# Mutations in a nanobody designed against head decoration protein

The target was head decoration protein from Enterobacterales.

Target sequence: MSEEVLTYFQPLGDSDPVYTARGAADLSAATPALTPLMLNETGKLVAWDGTKAGTAVGLLALSVADSATQVTYFKSGSWRLEDIQWPHGVSDEHLKRNAFVGTALSVV

Starting nanobody (VHH), numbered sequentially along the chain: QVQLVETGGGLVQPGGSLRLSCTASGFTISETIMRWVRQAPGKGLEWLSGIITFVGYTTYADSVKGRFTISRDNAKNTLYLQMNSLQPDDTAVYFCAANKNLEGYIQLNSLENDYWGQGTQVTVSS

Folding the sequences together gives this model.
Amino acid sequence: MSEEVLTYFQPLGDSDPVYTARGAADLSAATPALTPLMLNETGKLVAWDGTKAGTAVGLLALSVADSATQVTYFKSGSWRLEDIQWPHGVSDEHLKRNAFVGTALSVV
Amino acid sequence: QVQLVETGGGLVQPGGSLRLSCTASGFTISETIMRWVRQAPGKGLEWLSGIITFVGYTTYADSVKGRFTISRDNAKNTLYLQMNSLQPDDTAVYFCAANKNLEGYIQLNSLENDYWGQGTQVTVSS
């Protein structure tokens, strides 16, 4: 039996590794990079609707010009509140900051 | 055909500033990961900073955090390193580097890059 002591291997103060993934999507409109994403009822990635904290699952990494059935998105990292492309009409800072609770993404 | 060319190096006094530029040709930097790395005389490569150019996500080595700033101008296809408060131990050849592979785990503090420039000398001396 062995223990891996990974908590002692953060030798760089820049240890904010970023993970990208590809996922099935149902985007039907132009969508800029850093748009929050959520899963729809069929399990496909769509733009986050901004209605409930903890329901965003990723950030779009590469913009979509008109539509997409597959996207590349960020699953981790620390992202500034002001850089994220929040849905129009979402102004509640607490909702935004908690949009990704439960994921490896942080709003800073 | 791919080329990264660093400019802006030179001799500077301790406490001084320099701004390095790295212009890419043969590819566009706008969907890449780019890095600054240096090599001091007789030493190995030291990663300094990285940027995900299409979203502006940046990271820095502790040794330069607060003194150096990475930035880019996608329209000019150019990466920058603003270096302030330079000290003699910042003397090195400074390289820019680029990685076009965006799949999976992106570690900005990495020396693995698809393309490297030839480097520019920075000398900090009184």
């Amino acid at each position: 039996m062995s223990e891996e002591v990974l908590t002692y291997f953060q030798p760089l103060g820049d240890s904010d590794p970023v993970y990208t993934a590809r996922g099935a999507a149902d985007l039907s409109a132009a969508t800029p990079a850093l748009t929050p994403l959520m899963l729809n009822e069929t399990g496909k990635l769509v733009a986050w609707d901004g209605t409930k904290a903890g329901t965003a699952v990723g950030l779009l990494a590469l913009s979509v010009a008109d539509s997409a059935t597959q996207v590349t998105y960020f699953k981790s990292g620390s992202w500034r509140l002001e850089d994220i492309q929040w849905p129009h009409g979402v102004s509640d800072e607490h909702l935004k900051r908690n949009a990704f609770v439960g994921t490896a993404l942080s709003v800073v | 055909q791919v080329q990264l060319v660093e400019t802006g190096g030179g001799l500077v006094q301790p406490g001084g500033s320099l701004r390095l530029s790295c212009t890419a040709s043969g590819f566009t930097i706008s969907e890449t990961i780019m890095r600054w790395v240096r090599q001091a005389p007789g030493k190995g490569l030291e990663w300094l900073s990285g940027i995900i150019t299409f979203v502006g996500y940046t990271t820095y080595a502790d040794s330069v955090k607060g003194r150096f700033t990475i930035s880019r101008d996608n329209a000019k296809n150019t990466l920058y390193l603003q270096m302030n408060s330079l000290q003699p131990d910042d003397t090195a050849v400074y390289f820019c580097a680029a990685n076009k592979n965006l799949e999976g785990y992106i570690q900005l503090n990495s020396l693995e890059n698809d393309y490297w420039g030839q480097g520019t000398q920075v000398t900090v001396s009184s």

All structures and binding outcomes below were computed, and none was measured in an assay.

## 1. N109->L

Binder N109, in CDR3, lay against target D14. Replacing it with leucine left predicted binding about the same, and the starting design remained the running best. Leucine touched target S15 instead, apparently an even exchange of loop contacts.

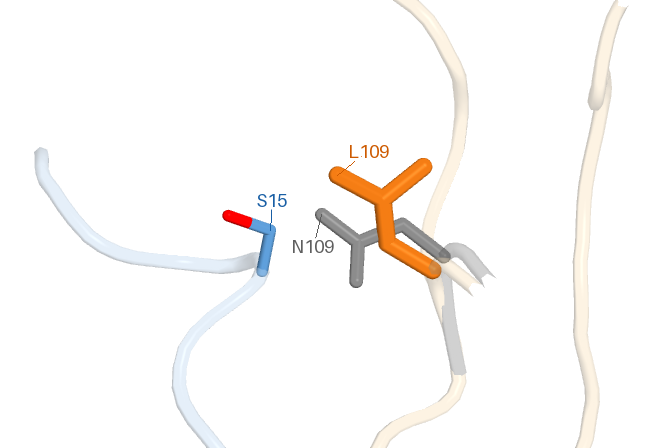
N109->L beside target S15, with the old side chain gray, the new one orange and target residues blue. These views use one predicted model apiece and draw its polar contacts as dashes; the text counts only contacts that most of the models share.

## 2. Y57->K

Binder Y57, in CDR2, contacted target V18, G77, S78 and W79 and hydrogen-bonded to the S78 backbone. With lysine, predicted binding was far stronger, and this mutant became the running best. In a shifted pose, K57 kept that bond and the V18 and W79 contacts while forming a salt bridge with target D16. Lysine probably suited the site by combining a nonpolar stem with a positive tip.

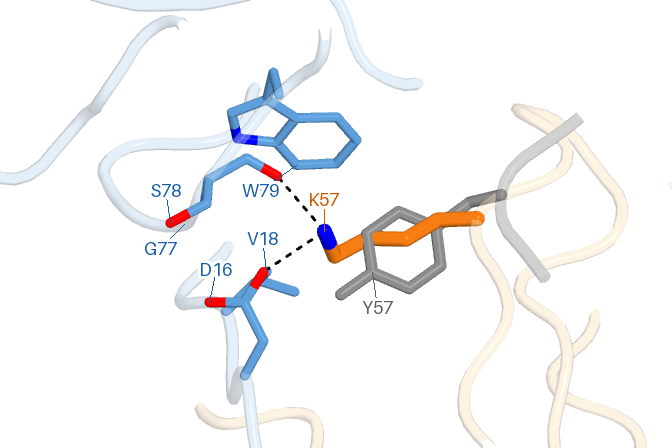
Y57->K with target D16, V18, G77, S78 and W79.

## 3. V55->Y/E103->D

Binder V55 sat among target L34, F74 and W79, while binder E103 touched target R22. The double mutant was far less likely to bind, by the model, and was dropped. It could not be placed reliably on the target. Tyrosine may have overfilled the hydrophobic site, although the two mutations were not separated.

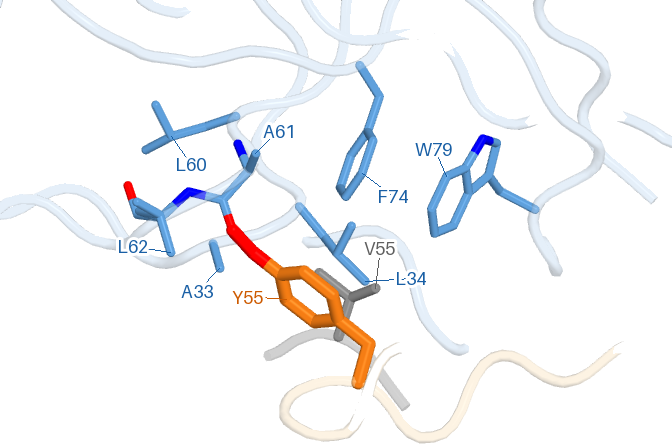
V55->Y with target residues including L34, F74 and W79.

## 4. G104->D

The backbone of binder G104 hydrogen-bonded to target T20. Aspartate here was predicted to weaken binding and was not kept. The backbone bonding survived, so the contacts did not explain the loss; an unpaired negative charge at the interface was one possibility.

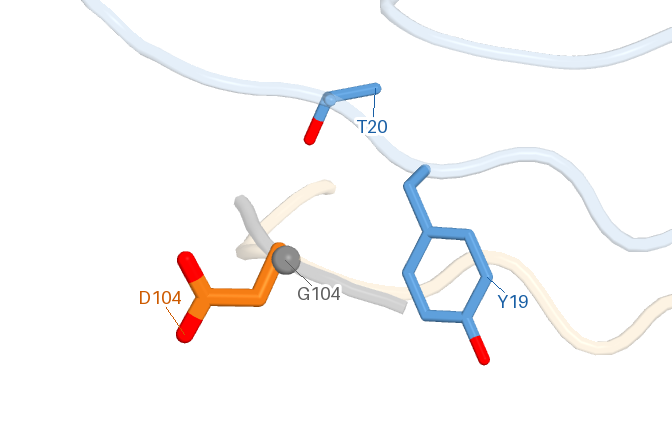
G104->D beside target Y19 and T20.

## 5. L102->I

Binder L102 rested against target L62, and its backbone hydrogen-bonded to target T20. Computed binding went up with isoleucine, which joined K57 in the running best. The contacts were unchanged. Because isoleucine branches close to the backbone, it may have favored an extended conformation beside the target strand.

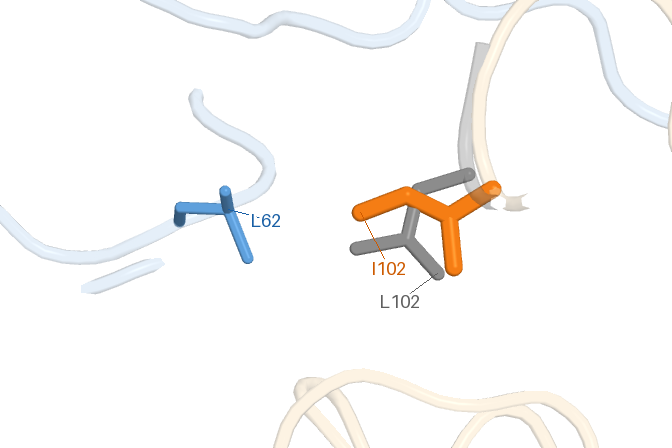
L102->I beside target L62.

## 6. I52->M/Y105->R

In the running best, binder I52 touched target F74, and binder Y105 touched target P17. Together the mutations were predicted to strengthen binding, and both were carried forward.

M52 added a contact with target V18, and R105 added one with target Y19. As the pose shifted, binder K57 lost its salt bridge to target D16 and its V18 contact, and binder T59 left target D14. The reach of two flexible side chains may have outweighed these losses, but neither could be credited alone.

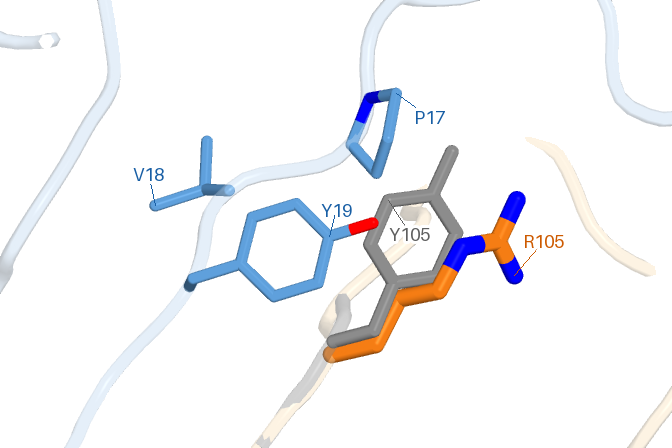
Y105->R with target P17, V18 and Y19.

## 7. V55->I/I102->L

Binder V55 contacted target L34, F74 and W79, and binder I102 engaged target T20 and L62. This pair was expected to hurt binding and was set aside. Both new residues kept those partners, but the pose moved, separating binder M52 from target V18 and breaking the bond from binder K57 to target S78. Undoing the mutation from mutant 5 probably contributed.

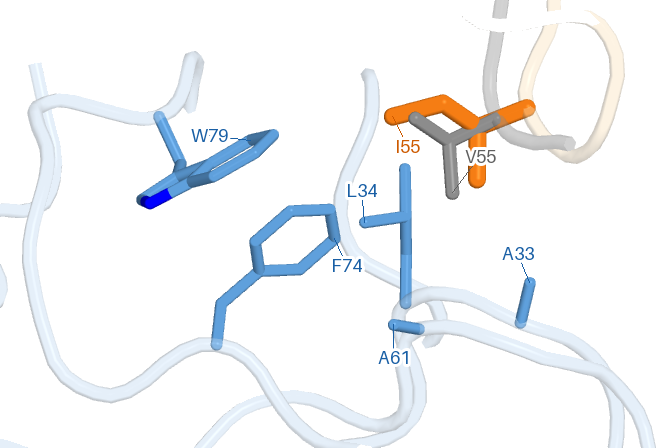
V55->I with target A33, L34, A61, F74 and W79.

## 8. E103->M/I106->H

Binder E103 lay against target R22, and binder I106 shared a backbone hydrogen bond with target V18. Computed binding went down for the double mutant, leaving the running best unchanged. M103 spread across target T20, A21 and R22, and H106 kept the backbone bond. Binder K57 regained target V18, but binder G104 lost a hydrogen bond to T20, which may have mattered more than the added packing.

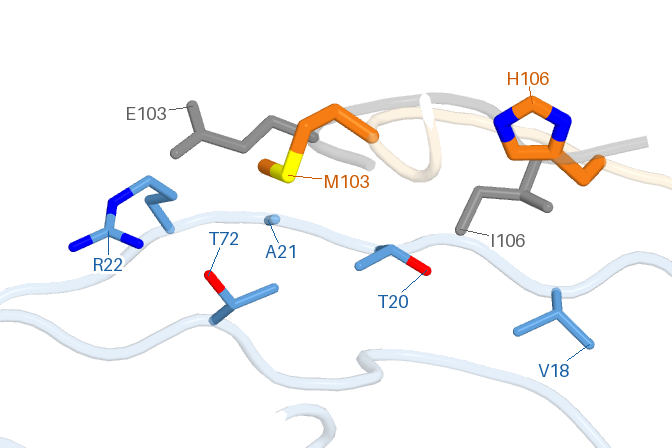
E103->M/I106->H with target V18, T20, A21, R22 and T72.

## 9. R105->Y/I106->V

Binder R105 spanned target P17 and Y19, next to the backbone bond between binder I106 and target V18. Predicted binding was weaker with tyrosine and valine, and neither was retained. V106 preserved the bond, whereas Y105 reached only P17. Losing Y19 was a plausible cause, though the smaller valine could also have contributed.

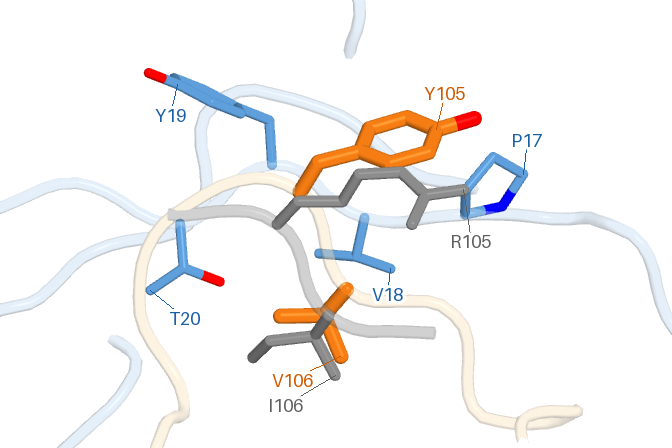
R105->Y/I106->V with target P17, V18, Y19 and T20.

## 10. N109->P

Binder N109, still touching target D14, was changed to proline. Computed binding held about level, and the running best stood. Like leucine earlier, proline contacted target S15, suggesting that this position placed few demands on its side chain.

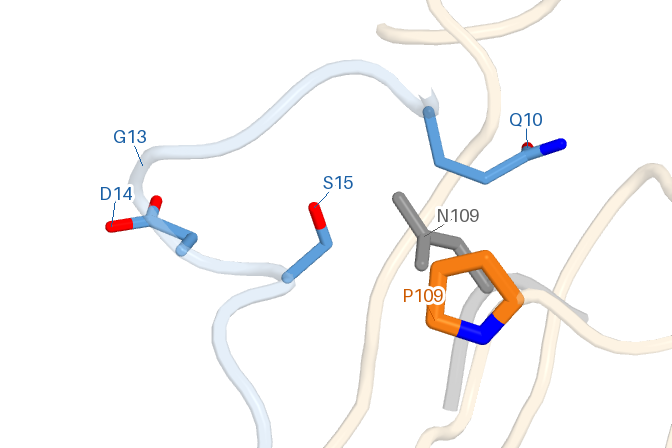
N109->P with target Q10, G13, D14 and S15.

## 11. I106->N

Binder I106 met target V18 backbone to backbone. With asparagine, the nanobody was less likely to bind, by the model, so isoleucine stayed. N106 kept that bond and added another to the V18 backbone. The extra bond may not have repaid the cost of removing water from a polar amide.

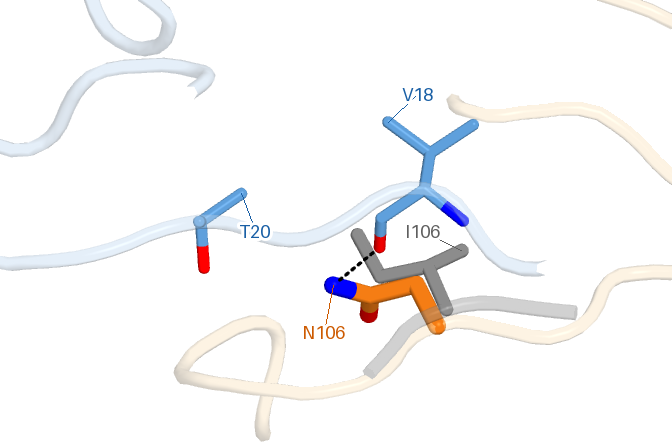
I106->N beside target V18 and T20.

## 12. F54->W

Binder F54 nestled against target A61, L62 and F74. Tryptophan was predicted to weaken binding and was not adopted. W54 hydrogen-bonded to the A61 backbone and kept L62, but lost F74.

Elsewhere, binder K57 gained target V18, and binder E103 gained target L62 and T72. However, binder E31, M52 and I102 lost their links to target L62, V18 and T20, respectively. The larger ring seemed to disturb the surrounding fit.

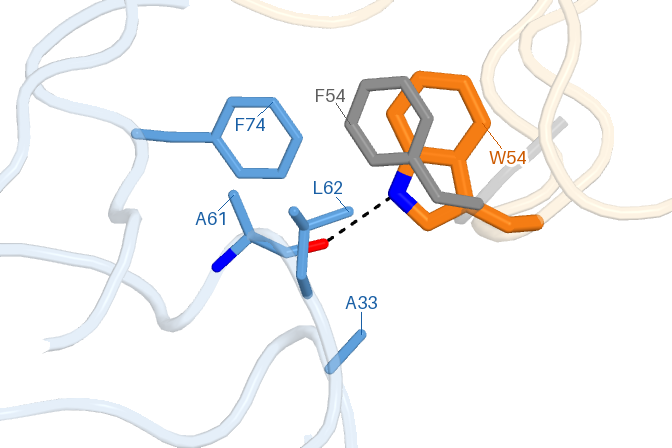
F54->W with target A33, A61, L62 and F74.

## 13. E103->T

Threonine replaced binder E103, which had leaned on target R22. Predicted binding hardly changed, and the running best kept glutamate. T103 only grazed target T20, A21 and R22, implying that neither the negative charge nor close contact with R22 was essential.

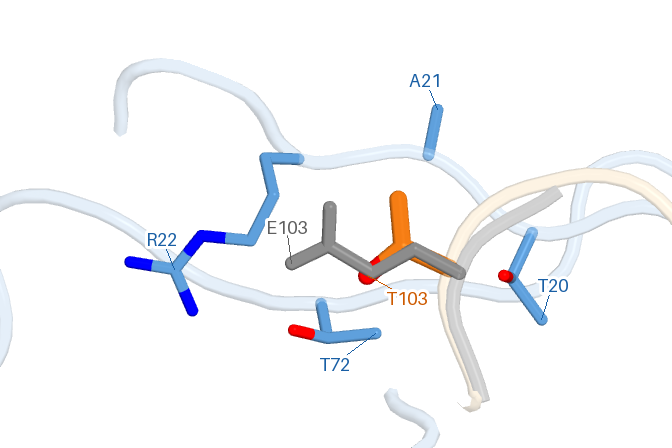
E103->T with target T20, A21, R22 and T72.

## 14. V55->I

Binder V55, bordered by target L34, F74 and W79, was now mutated alone. Isoleucine was expected neither to help nor to hurt appreciably, and valine stayed. I55 touched the same residues, and a pose shift again cost binder M52 and K57 their links to target V18 and S78. This pointed to I102->L as the likelier liability in mutant 7.

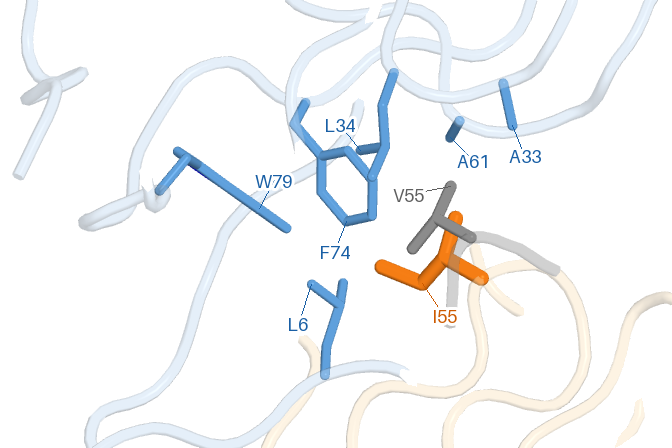
V55->I with target residues including L6, L34, F74 and W79.

## 15. K57->L/I102->S

Binder K57 bonded to the target S78 backbone and touched W79; binder I102 engaged target T20 and L62. Computed binding went down sharply, and the pair was discarded.

L57 contacted target L12 and W79 without the S78 bond, and S102 kept the T20 bond but lost L62. In the altered pose, binder V55 left W79, while framework residues R19 and Y80 met target E3, the arginine through a salt bridge. Removing both a hydrogen-bond donor and a hydrophobic contact probably caused the decline, in unknown proportions.

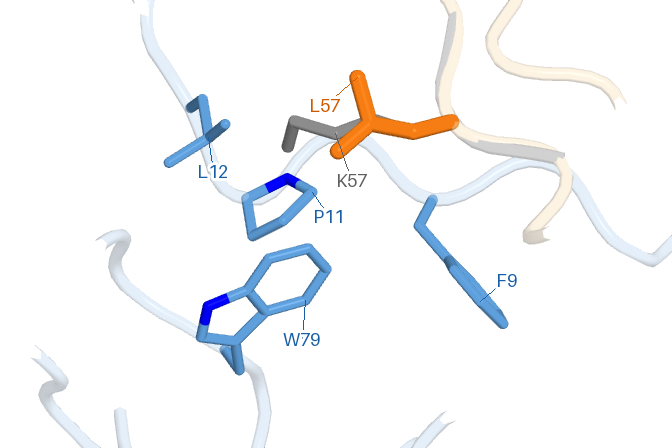
K57->L with target F9, P11, L12 and W79.

## 16. R105->P/N113->P

Binder R105 lay across target P17 and Y19, whereas binder N113 had no consistent target partner. The two prolines were expected to hurt binding and were not carried forward. P105 retained only Y19, and P113 made no lasting contact. Either the loss of P17 or new constraints on the CDR3 backbone could have been responsible.

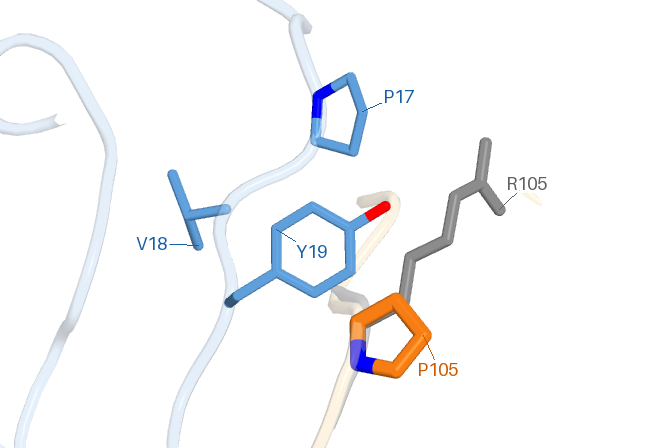
R105->P with target P17, V18 and Y19.

## 17. G104->H

Histidine replaced binder G104, whose backbone bonded to target T20. The mutant was about as likely to bind, by the model, and did not displace the running best. The T20 bonding persisted, although the pose moved and binder E103 left target R22. Tolerance of this larger residue suggested that aspartate's problem had been charge rather than size.

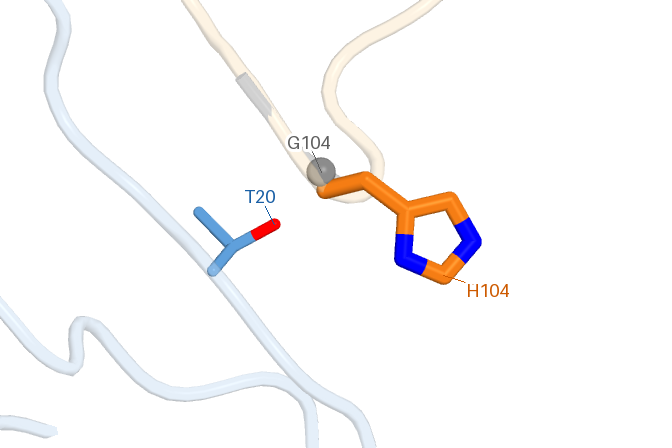
G104->H beside target T20.

## 18. I106->Y

Binder I106, the backbone partner of target V18, was changed to tyrosine. Predicted binding was weaker, and the mutation was rejected. Y106 kept the backbone bond, pressed against target V18 and T20, and hydrogen-bonded to T20. With a shift in pose, binder M52 gained target W79 and binder R105 lost target Y19. Accommodating the ring may have cost more than its contacts returned.

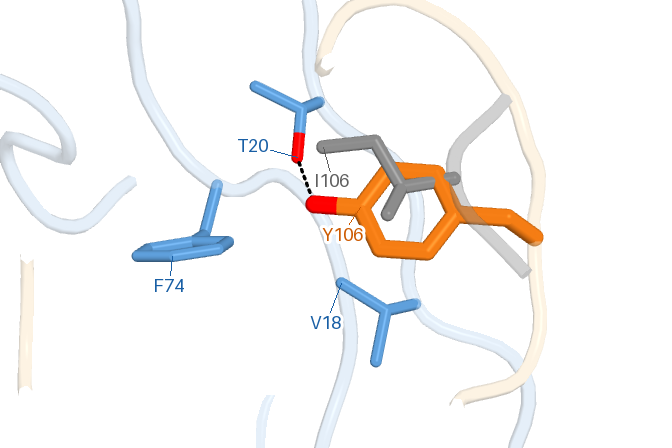
I106->Y with target V18, T20 and F74.

## Final design and target preferences

The best design overall was mutant 6, carrying I52->M/Y57->K/L102->I/Y105->R. Its predicted binding was far stronger than that of the start, and its interface was modelled with confidence.

Final sequence: QVQLVETGGGLVQPGGSLRLSCTASGFTISETIMRWVRQAPGKGLEWLSGIMTFVGKTTYADSVKGRFTISRDNAKNTLYLQMNSLQPDDTAVYFCAANKNIEGRIQLNSLENDYWGQGTQVTVSS

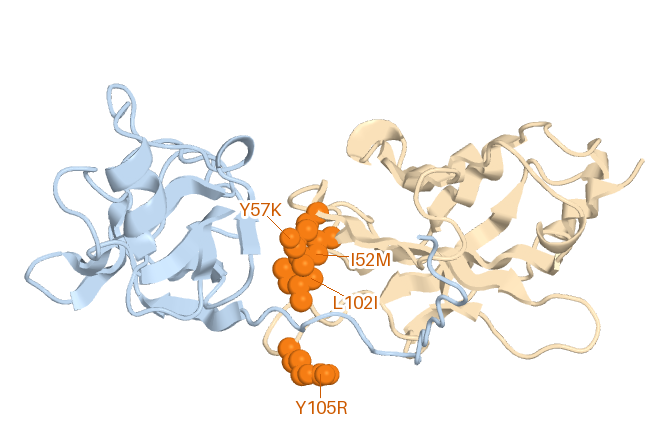
The final complex, with the target pale blue, the binder pale orange and side chains differing from the start as orange spheres.

In CDR2, the predictions favored hydrophobic M52, F54 and V55 over target V18, L34, A61, L62, F74 and W79. Binder position 55 also accepted isoleucine. Lysine was strongly preferred to tyrosine at 57, where it bonded to the target S78 backbone.

In CDR3, they favored backbone hydrogen bonds from binder positions 102, 104 and 106 to target T20 and V18, with isoleucine at 102 and 106. Arginine at 105 covered target P17 and Y19, although its benefit, like that of binder M52, was never isolated. Binder positions 103 and 109 tolerated the single mutations tried.

The predictions argued against tryptophan at binder position 54, aspartate at 104, and asparagine or tyrosine at 106. On the evidence of double mutants alone, they also discouraged V55->Y, K57->L, I102->S and R105->P. New hydrogen bonds at 54 and 106 came with weaker predicted binding, so side-chain fit appeared to matter more than added contacts.